# Supplementary Note: Sequential Edits to an 82-Residue Minibinder Against EchA8

The target is a probable enoyl-CoA hydratase, echA8, from Bacteroidota; the sequence shown may be one domain of it.

Target sequence: MSYENILLKKEDKLSIITINRPESLNALNAKTIQEISSALDELNADTSCRVIILTGSGEKSFVAGADIKEFSEFGQERAEELARNGQNTLFNKIENMSKPVIAAVNGFALGGGLELAMACHIRYASENARLGLPEVTLGLIPGYGGTQRLPKLVGKGIANEMIFSAKMILAQKAKEIGLVNEVYPIEELLTKTKELANTIAYNSPMAISKAINAVNLSDTEKGFETEIKYFGELFEMADKKEGVTAFLEKRKPNF

Starting binder sequence: DEDEEEVEELKKEISKLLHEAFDYLYELTEKGKVDNKDIRDFYKILGDLSYWEENANGDKEEMKELIKKLKKLKKKFKKKLK

Predicted complex (target, then binder):
């Protein structure tokens, strides 16, 4: 499939989606959202792909910006439709993927860019990353899930501070508060992200798919019951049989 | 075509100015000198760029207006570093 605003590279069990608008610092627009969504559909259907890495081209920006000028004249209903469609097309799709998506945050992640990183299951960042949700400076709130995902990652107090103040935080602070999992020098970021992705890719895709959905339901009324149900369902699936058999035979499983 | 050449030159100028403004902003973040207005102004210009690329690509008047905004932003950030 041919993409204009992203690159898609398949490497064995990994796939890398790179937002490739470096001249504009990888600013997010509707076409880029649609292209990432289409690439995720392609990778979800590709049985050789087990882990997806999402990153930005260059060394300055992961993803920054939203199309403020276009929606500046929207009324309530059209603005709600924009937010609903954007959330479902990409952000909710990432969170609900059956395959892990790791954000390699290679620079600025602002507004919708930070929201995109938070929709991913795991975030590694480079030392030069700066993260923030500036929407209140425009009289808005984050529209792509920032008020929902940020508190789950850093707690309500820190989330409120970041959202209300619109301040950017440095990469090391983001690690300290749990917004990102680890920080590396920019030149090491992708290599370290691939190392994690490869570790994940050796494990059962069936088990990981269920784990993603179960973790997503943490802190909900249905979380424990869903965990029990998925645990039991895996006993009827091929990967559990292979994993237990390989263990008893003292060999590596072939999932 | 002369029209296509001018559009490409304006695009190069926009990208150059954006990266220069970014470099100053990045330094401001290193020095703890960024305020909400700096973040707002930078975020707005990124939105203008995204809108232009989707809706007005090749419109020379829009590109010249973006260049004017970027020069102003770059000058502001450079001055704050002093």

Structures and outcomes alike are computed, with a model scoring predicted interfaces, and nothing here is measured.

## 1. Ser15Met, Leu18Gln and Thr29Val

The incumbent is the starting design, and all three edits fall on binder helix 1. Ser15 hydrogen-bonds to the backbone of the target's Glu23, Leu18 rests on the target's Ser24 and Leu25, and Thr29 hydrogen-bonds to the target's Arg130.

The mutant is predicted to bind about as well as the incumbent, which stays unchanged. Met15 still touches Glu23 but loses the hydrogen bond. Gln18 trades its contacts with Ser24 and Leu25 for hydrogen bonds to the backbone of the target's Pro22 and Glu23, and Val29 lies against Arg130 and Met168. The likely reading is that new polar and nonpolar contacts offset the lost ones.

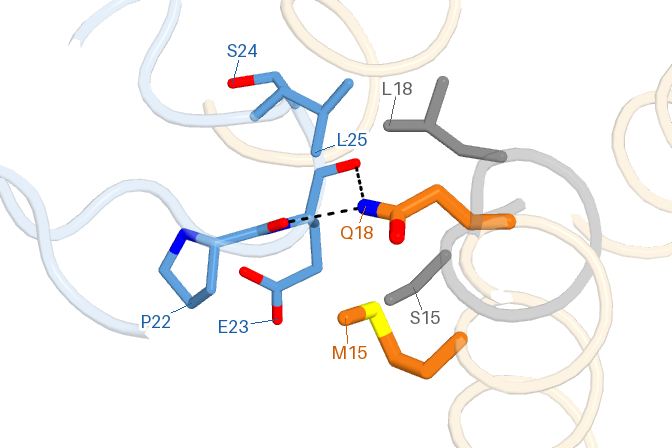
Binder edits Leu18Gln and Ser15Met beside the target's Pro22, Glu23, Ser24 and Leu25, with the old side chains in gray, the new ones in orange and the target's residues in blue. These views use one predicted model apiece and draw its polar contacts as dashes; only those that persist from model to model count as bonds in the text.

## 2. Asp23Gln, Gly47Ala and Glu54Ile

The starting design is still the incumbent. On helix 1, Asp23 forms a salt bridge with the target's Lys60. On helix 2, Gly47 only grazes the target's Ala66, Asp67 and Ile68, while Glu54 touches Asn29 and Ala30 and hydrogen-bonds to the backbone of Ala30 and Lys31, despite the target's acidic Asp67 and Glu70 nearby.

The mutant is predicted to destabilize the complex severely, and none of its edits is kept. The model finds no dependable placement for it, so there are no new contacts to read. One plausible factor is that neutral Gln23 cannot form a salt bridge with Lys60, but the three edits are not separated.

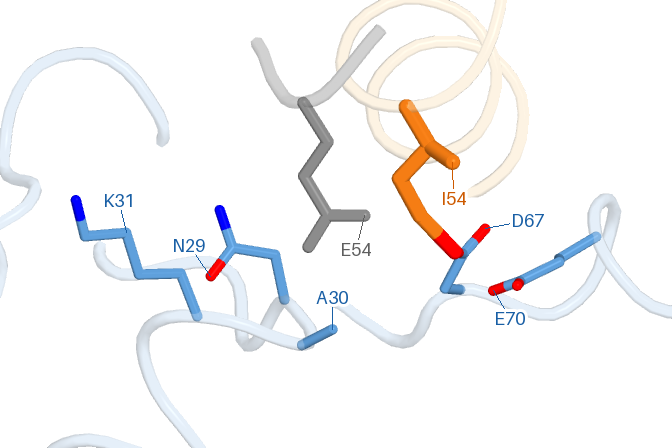
Binder edit Glu54Ile near the target's Asn29, Ala30, Lys31, Asp67 and Glu70.

## 3. Tyr26Leu, Glu30Gln and Arg40Gln

This mutant also departs from the starting design. Tyr26, on helix 1, lies against the target's Phe108, Asn128 and Arg130. One turn along, Glu30 forms a salt bridge with the same Arg130. Arg40, on helix 2, covers the target's Thr137 and Leu138.

By the score the mutant is far inferior to the incumbent, which remains in place. Again the predicted pose is too uncertain to give contacts. Gln30 lacks the charge needed to pair with Arg130, which may contribute, though the loss cannot be assigned to any one edit.

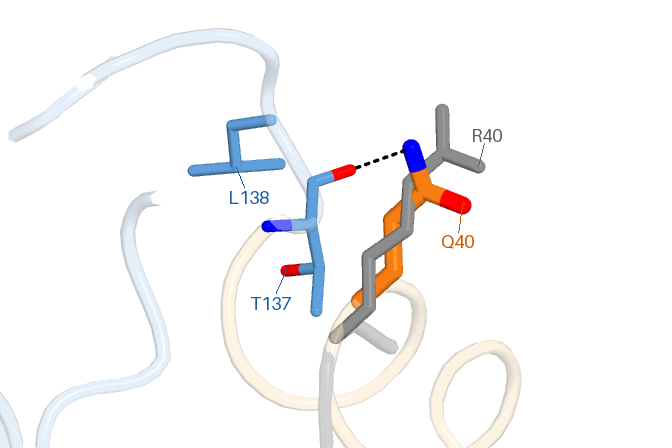
Binder edit Arg40Gln near the target's Thr137 and Leu138.

## 4. Glu30Ala, Ile39Ala and Glu53Arg

Glu30 is edited again in the starting design, along with two helix 2 residues. Glu30 pairs with the target's Arg130, Ile39 sits against the target's Pro134, Lys167 and Met168, and Glu53 forms a salt bridge with the target's Arg21.

The combination is predicted to be highly damaging, and all three edits are dropped. No trustworthy arrangement emerges from the model. Arg53 would bring a positive charge toward the positively charged Arg21, so repulsion is a reasonable suspect, alongside the contacts that the two alanines may give up.

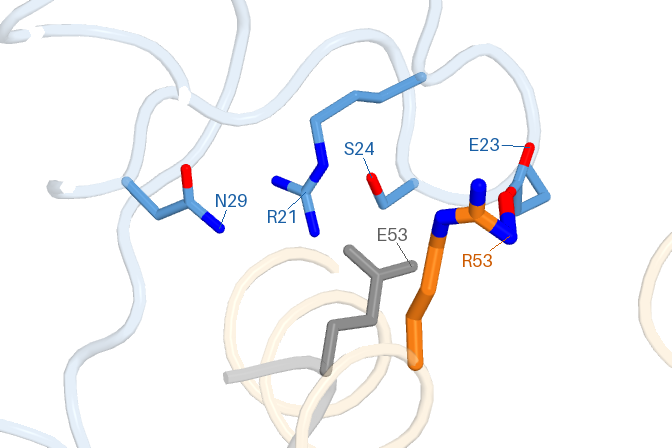
Binder edit Glu53Arg near the target's Arg21, Glu23, Ser24 and Asn29.

## 5. Phe22His, Tyr43Phe and Leu46Val

The starting design is edited once more. Phe22, on helix 1, lies against the target's Leu25, Lys60 and Phe108. On helix 2, Tyr43 fills a largely nonpolar surface made by the target's Gly65, Ala66, Ile68, Leu110, Gly111, Pro134 and Leu138, and Leu46 touches the target's Ala64.

The mutant is predicted to bind better than the incumbent. It becomes the new incumbent, carrying His22, Phe43 and Val46 forward. His22 keeps its predecessor's contacts and adds a hydrogen bond to the backbone of Lys60. Phe43 keeps most of its surroundings and reaches the target's Glu135, while Val46 still touches Ala64. The added hydrogen bond from His22 may help, but no mutant isolates it from the other two edits.

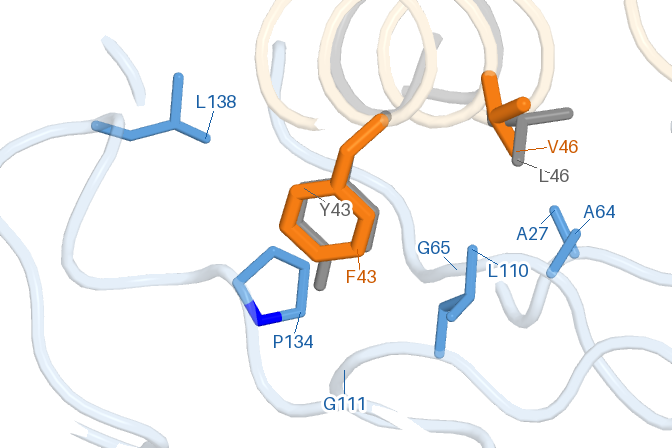
Binder edits Tyr43Phe and Leu46Val among the target's Ala27, Ala64, Gly65, Leu110, Gly111, Pro134 and Leu138.

## 6. Asn36Asp, Arg40His and Tyr51Phe

All three positions are on helix 2. In the incumbent, Asn36 touches the target's Thr137 and hydrogen-bonds to the backbone of Ser165. Arg40 hydrogen-bonds to the backbone of Thr137 and covers Thr137 and Leu138, and Tyr51 lies along the target's Asp67, Lys69 and Glu70.

The edits are predicted to weaken binding greatly, so the incumbent stands. Here the pose is readable. His40 retains its predecessor's contacts and adds a hydrogen bond to Thr137, and Phe51 keeps all three neighbors. Asp36, however, has only marginal contact with Thr137 and Ser165. Its lost hydrogen bond is the clearest visible change, though it may not account for the whole drop.

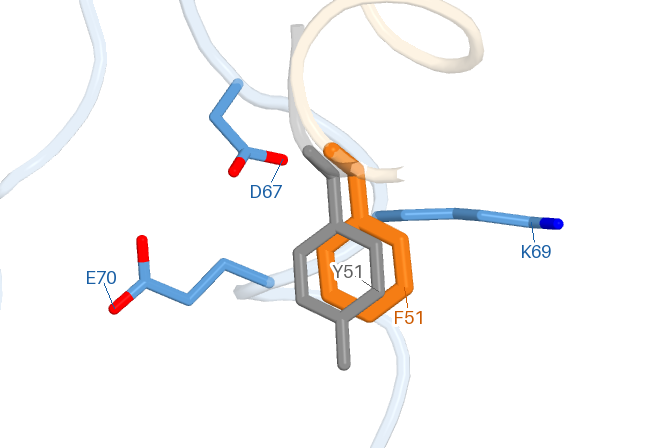
Binder edit Tyr51Phe beside the target's Asp67, Lys69 and Glu70.

## 7. Ile39Leu, Arg40Leu and Glu54Lys

Helix 2 is edited again. Ile39 rests on the target's Pro134, Lys167 and Met168, Arg40 hydrogen-bonds to the backbone of Thr137 while covering Thr137 and Leu138, and Glu54 both touches and hydrogen-bonds to the target's Asn29.

The mutant is predicted to bind far worse than the incumbent, and no edit passes forward. The model cannot settle on a pose. A leucine side chain cannot make the hydrogen bond that Arg40 makes, which is one possible cause among three simultaneous edits.

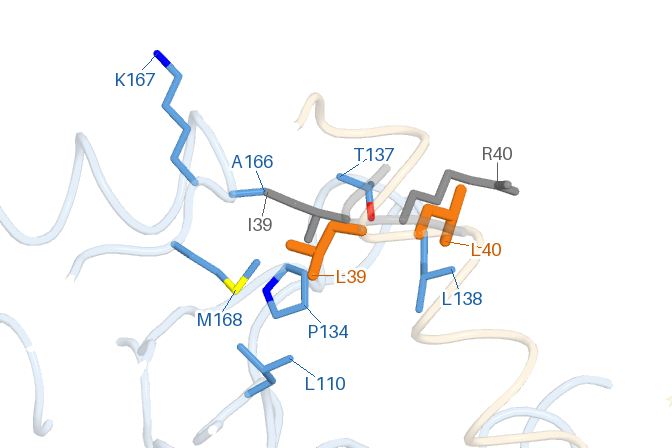
Binder edits Ile39Leu and Arg40Leu near the target's Leu110, Pro134, Thr137, Leu138, Ala166, Lys167 and Met168.

## 8. Phe43Tyr, Gly47Phe and Tyr51Phe

Phe43 occupies the surface formed by the target's Gly65, Ile68, Leu110, Gly111, Pro134, Glu135 and Leu138. Gly47, one helical turn on, makes only faint contact with Ala66, Asp67, Ile68 and Lys69, and Tyr51 lies against Asp67, Lys69 and Glu70.

The mutant is inferior by the score, so the incumbent keeps Phe43, Gly47 and Tyr51. Phe47 gains contact with Gly65, Ala66 and Ile68, but Tyr43 no longer touches Gly65, Ile68 or Glu135, and Phe51 retains only Lys69. Elsewhere, the binder's Ser50 loses a hydrogen bond to the target's Arg21. The large Phe47 may be crowding its neighbors out of their earlier positions.

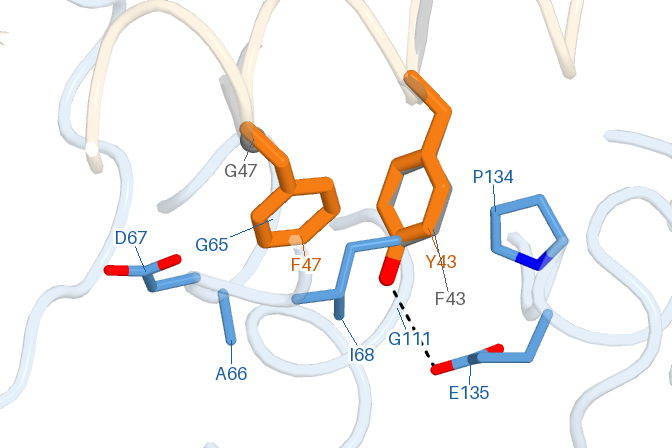
Binder edits Phe43Tyr and Gly47Phe near the target's Gly65, Ala66, Asp67, Ile68, Gly111, Pro134 and Glu135.

## 9. Arg40Trp, Phe42Leu and Glu53Arg

In the incumbent, Arg40 hydrogen-bonds to the backbone of the target's Thr137 and covers Leu138. Phe42 lies against the target's Leu25, Phe108 and Leu110. Glu53 forms a salt bridge with Arg21 and a hydrogen bond with Ser24, although the target's acidic Glu23 is close.

Together the edits are predicted to destabilize the complex by a large margin, and they are set aside. The mutant has no reliable pose. As with the earlier Glu53Arg mutant, like charges on Arg53 and the target's Arg21 offer a plausible explanation, but the edits at 40 and 42 could matter too.

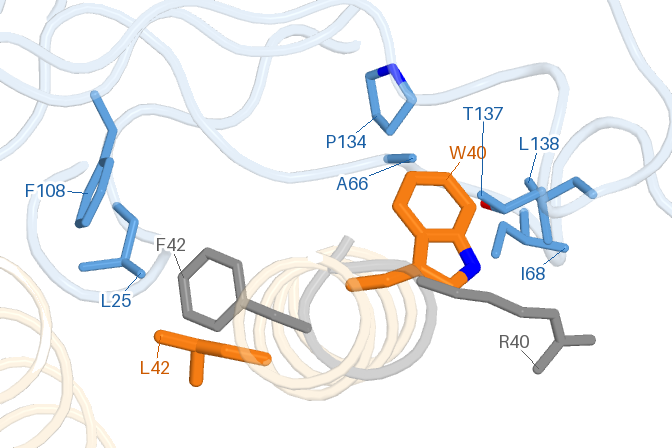
Binder edits Arg40Trp and Phe42Leu near the target's Leu25, Ala66, Ile68, Phe108, Pro134, Thr137 and Leu138.

## 10. Leu18Val, Tyr26Pro and Glu30Arg

These edits run along helix 1. Leu18 touches the target's Ser24 and Leu25, Tyr26 lies against Phe108, Asn128 and Arg130, and Glu30 forms its salt bridge with Arg130.

The mutant is far inferior to the incumbent by the score, and the incumbent does not change. Val18 keeps only Leu25. Pro26 keeps Phe108 and makes a backbone hydrogen bond to Arg130, while Arg30 has slight contact with Arg130 and Leu170. The binder's Thr29 also loses its hydrogen bond to Arg130. Replacing an acid with a base opposite Arg130 probably hurts, and proline, which fits poorly within a helix, may add to the damage.

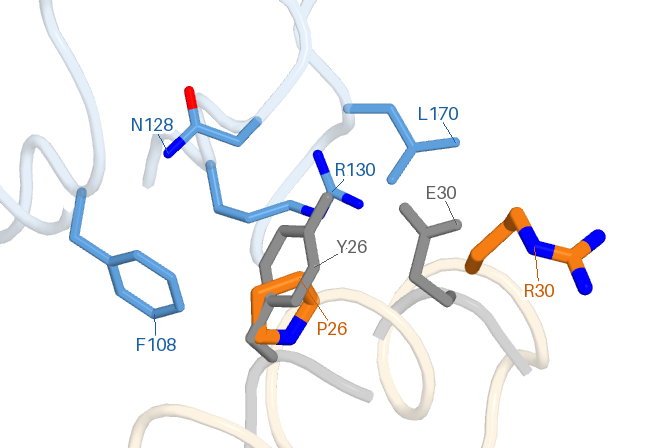
Binder edits Tyr26Pro and Glu30Arg near the target's Phe108, Asn128, Arg130 and Leu170.

## 11. His19Lys, Phe43Ser and Lys44Leu

His19, on helix 1, hydrogen-bonds to the backbone of the target's Pro22 and touches Glu23, Leu25 and Lys60. On helix 2, Phe43 fills its surface between Gly65 and Leu138, while neighboring Lys44 has only light contact with Ile68 and Leu138.

The combination is predicted to be severely damaging, and the incumbent retains all three original residues. The model gives no pose firm enough to interpret. Serine is small and polar, so it would probably leave much of the nonpolar surface under position 43 uncovered, though the other edits remain possible contributors.

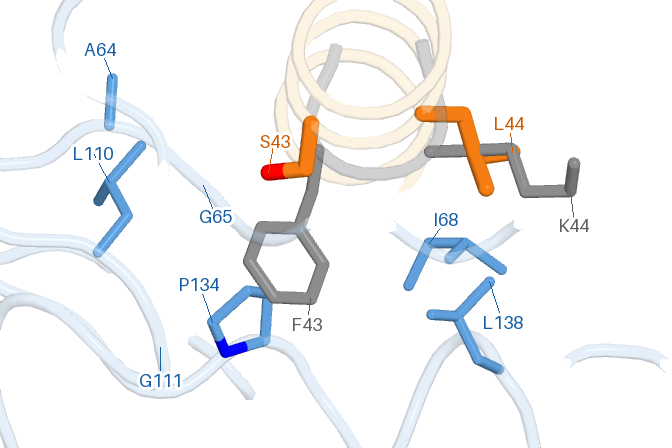
Binder edits Phe43Ser and Lys44Leu near the target's Ala64, Gly65, Ile68, Leu110, Gly111, Pro134 and Leu138.

## 12. Leu25Phe, Glu53Asp and Asn55His

Leu25, on helix 1, touches the target's Phe108. Glu53, on helix 2, forms a salt bridge with Arg21 and hydrogen-bonds to Ser24, with Glu23 close by. Asn55, near the end of that helix, has no settled contact with the target.

The mutant is predicted to strengthen binding and replaces the incumbent; Phe25, Asp53 and His55 join His22, Phe43 and Val46. Phe25 keeps Phe108 and reaches Met168. Asp53 preserves the salt bridge but not the hydrogen bond to Ser24, and His55 comes only loosely near Asp67 and Glu70. Elsewhere, the binder's Tyr26 gains a hydrogen bond to Arg130. The larger nonpolar surface of Phe25 is a likely contributor, but its share is not isolated.

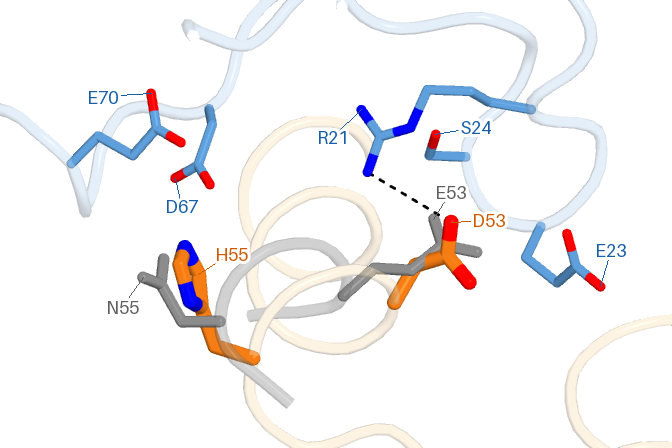
Binder edits Glu53Asp and Asn55His near the target's Arg21, Glu23, Ser24, Asp67 and Glu70.

## 13. Thr29Ser, Phe43Tyr and Asp53Glu

Two of these edits restore residues from the starting design. In the incumbent, Thr29 hydrogen-bonds to the target's Arg130 and touches Met168, Phe43 covers Gly65, Leu110, Gly111, Pro134 and Leu138, and Asp53 pairs with Arg21.

The set is predicted to be tolerated, with binding essentially level, and the incumbent is retained. Ser29 keeps the hydrogen bond but loses contact with Met168. Tyr43 covers the same surface and also reaches Ala64 and Ile68. Glu53 keeps the salt bridge and regains the hydrogen bond to Ser24. The edits conserve the main character of each site, which probably explains the small net effect.

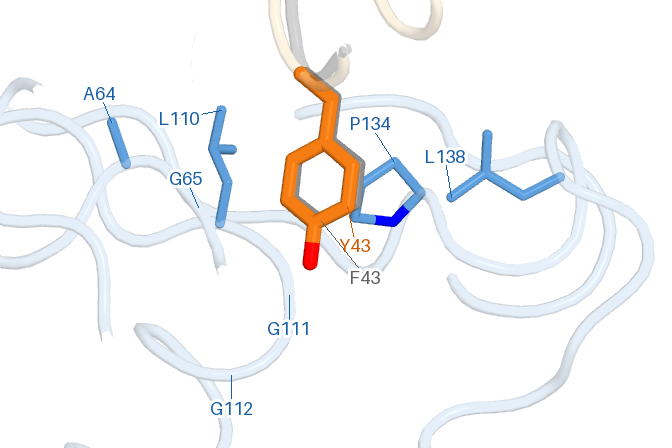
Binder edit Phe43Tyr near the target's Ala64, Gly65, Leu110, Gly111, Gly112, Pro134 and Leu138.

## 14. Ser15Tyr, Thr29Asp and Ser50Thr

Ser15 has no settled partner on the target in the incumbent. Thr29 hydrogen-bonds to Arg130 and touches Met168. Ser50, on helix 2, hydrogen-bonds to Arg21 through both its side chain and its backbone, and also touches Asp67.

The mutant is predicted to match the incumbent closely, and its edits are not adopted. Tyr15 now touches Glu23, and Asp29 forms a salt bridge with Arg130. Thr50 gives up both hydrogen bonds to Arg21 but contacts Ala27, Asn29, Ala66 and Asp67. Elsewhere, the binder's His22 and Tyr26 lose their hydrogen bonds to Lys60 and Arg130. The new charge pairing may compensate for those losses.

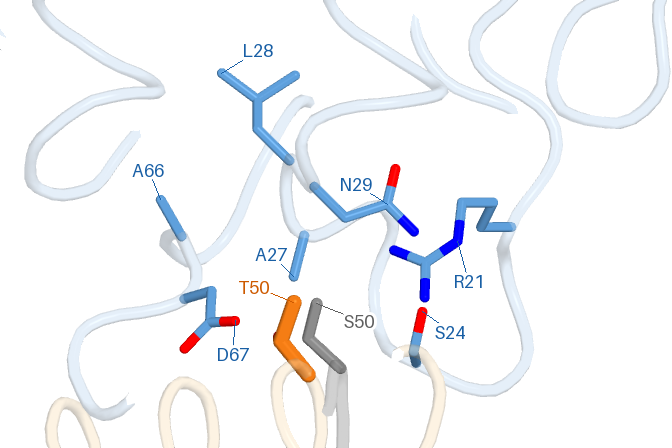
Binder edit Ser50Thr near the target's Arg21, Ser24, Ala27, Leu28, Asn29, Ala66 and Asp67.

## 15. Leu18Phe, Asn36Thr and Ser50Asp

In the incumbent, Leu18 rests on the target's Glu23 and Leu25. Asn36 touches Thr137 and hydrogen-bonds to the backbone of Ser165, and Ser50 makes its two hydrogen bonds to Arg21 beside Asp67.

The mutant is predicted to bind far worse, leaving the incumbent intact. Phe18 keeps Leu25 but not Glu23, and Thr36 has little remaining contact with Thr137 or Ser165. Asp50 gains a salt bridge with Arg21 but places its negative charge near Asp67. The lost Asn36 hydrogen bond and this repulsion are both plausible causes, and the data do not separate them.

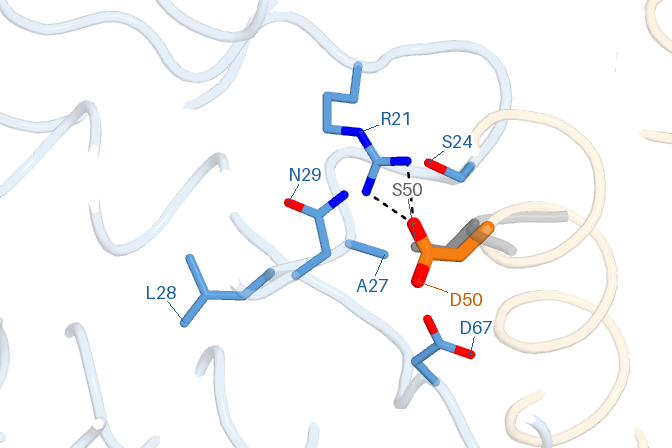
Binder edit Ser50Asp near the target's Arg21, Ser24, Ala27, Leu28, Asn29 and Asp67.

## 16. Lys37Gln, Ser50Asp and Glu65Lys

Ser50Asp appears again with different companions. Ser50 hydrogen-bonds to Arg21 and touches Asp67, whereas Lys37 on helix 2 and Glu65 on helix 3 have no settled contacts with the target.

This mutant is predicted to weaken binding plainly, and the incumbent holds. None of the three new residues has a lasting target contact, so Asp50 loses the Arg21 interaction altogether. The backbone hydrogen bond from the binder's Tyr51 to Asp67 also disappears. Repulsion between Asp50 and Asp67 could explain the shift, although the other two charge changes may also play a part.

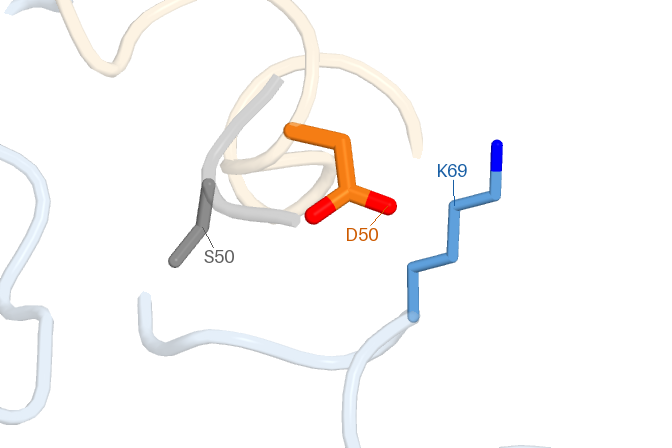
Binder edit Ser50Asp near the target's Lys69, with the old binder laid onto the new pose.

## 17. Leu18Tyr, Phe25Gly and Asn36Ser

Leu18 touches the target's Glu23 and Leu25, Phe25 lies against Phe108 and Met168, and Asn36 touches Thr137 while hydrogen-bonding to the backbone of Ser165.

The edits are predicted to be heavily damaging, and the incumbent is unchanged. Tyr18 keeps both earlier contacts and adds a hydrogen bond to the backbone of Pro22. Gly25 has no settled target contact, Ser36 has only weak contact with Thr137 and Ser165, and the binder's Tyr26 moves off Phe108. Losing the large nonpolar side chain at 25 is a likely factor, along with the lost hydrogen bond at 36.

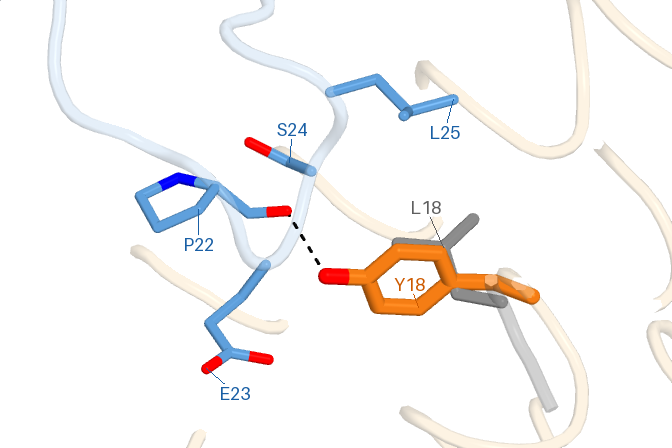
Binder edit Leu18Tyr near the target's Pro22, Glu23, Ser24 and Leu25.

## The overall best design

The overall best is the mutant from trial 12, which is predicted to bind better than the starting design. It differs from the start by Phe22His, Leu25Phe, Tyr43Phe, Leu46Val, Glu53Asp and Asn55His.

Final binder sequence: DEDEEEVEELKKEISKLLHEAHDYFYELTEKGKVDNKDIRDFFKIVGDLSYWDEHANGDKEEMKELIKKLKKLKKKFKKKLK

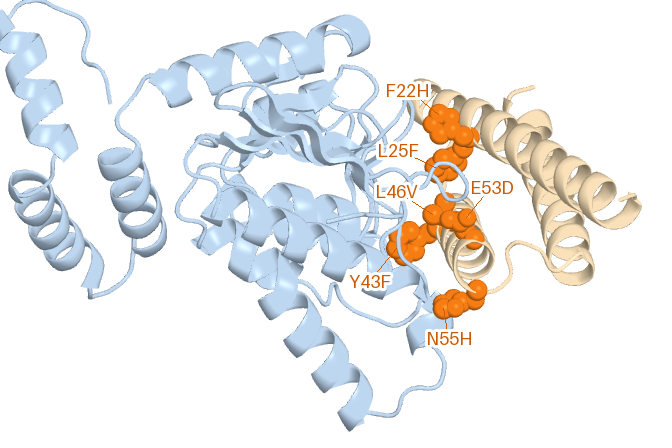
The whole final complex, with the target in pale blue, the binder in pale orange and the side chains that differ from the start as orange spheres.

## What this target wants from a binder

The predictions favor two binder helices that combine a nonpolar core with well-placed charges. At the core, position 43 favors an aromatic residue against the target's Gly65, Leu110, Pro134 and Leu138. Phe and Tyr both serve there, while Ser appears only in a failed mutant. Position 25 favors a large nonpolar side chain facing Phe108 and Met168: Phe arrives with an improvement and Gly with a large loss. Tyr26, Ile39 and Phe42 are best kept, since every mutant that changes them is far worse, though always alongside other edits.

Around that core, the target's basic residues call for acids. Glu30 faces Arg130, and Ala, Gln and Arg there all accompany large losses. Position 53 faces Arg21, where Asp and Glu both work and Arg appears in two failures. Asp23 opposite Lys60 and Glu54 near Lys31 fit the same pattern, on thinner evidence. Acid is not welcome everywhere, however: Asp at position 50, near the target's Asp67, accompanies two losses, while Thr there is part of a neutral mutant.

Asn36 deserves particular care. Asp, Thr and Ser each lose its hydrogen bond to the backbone of Ser165, and each belongs to a far worse mutant. Arg40 is also best left alone, as Gln, His, Leu and Trp all appear in large losses, although His keeps the contacts and the cause stays unclear. His22 arrives with an improvement but has no independent test.

Positions 15 and 29 are more forgiving, with varied residues in mutants that hold level. What the predictions advise against is reversing charge opposite Arg21 or Arg130, shrinking the side chains of the nonpolar core, and placing proline within helix 1. Because edits always come in threes, these remain patterns to test singly, not settled rules.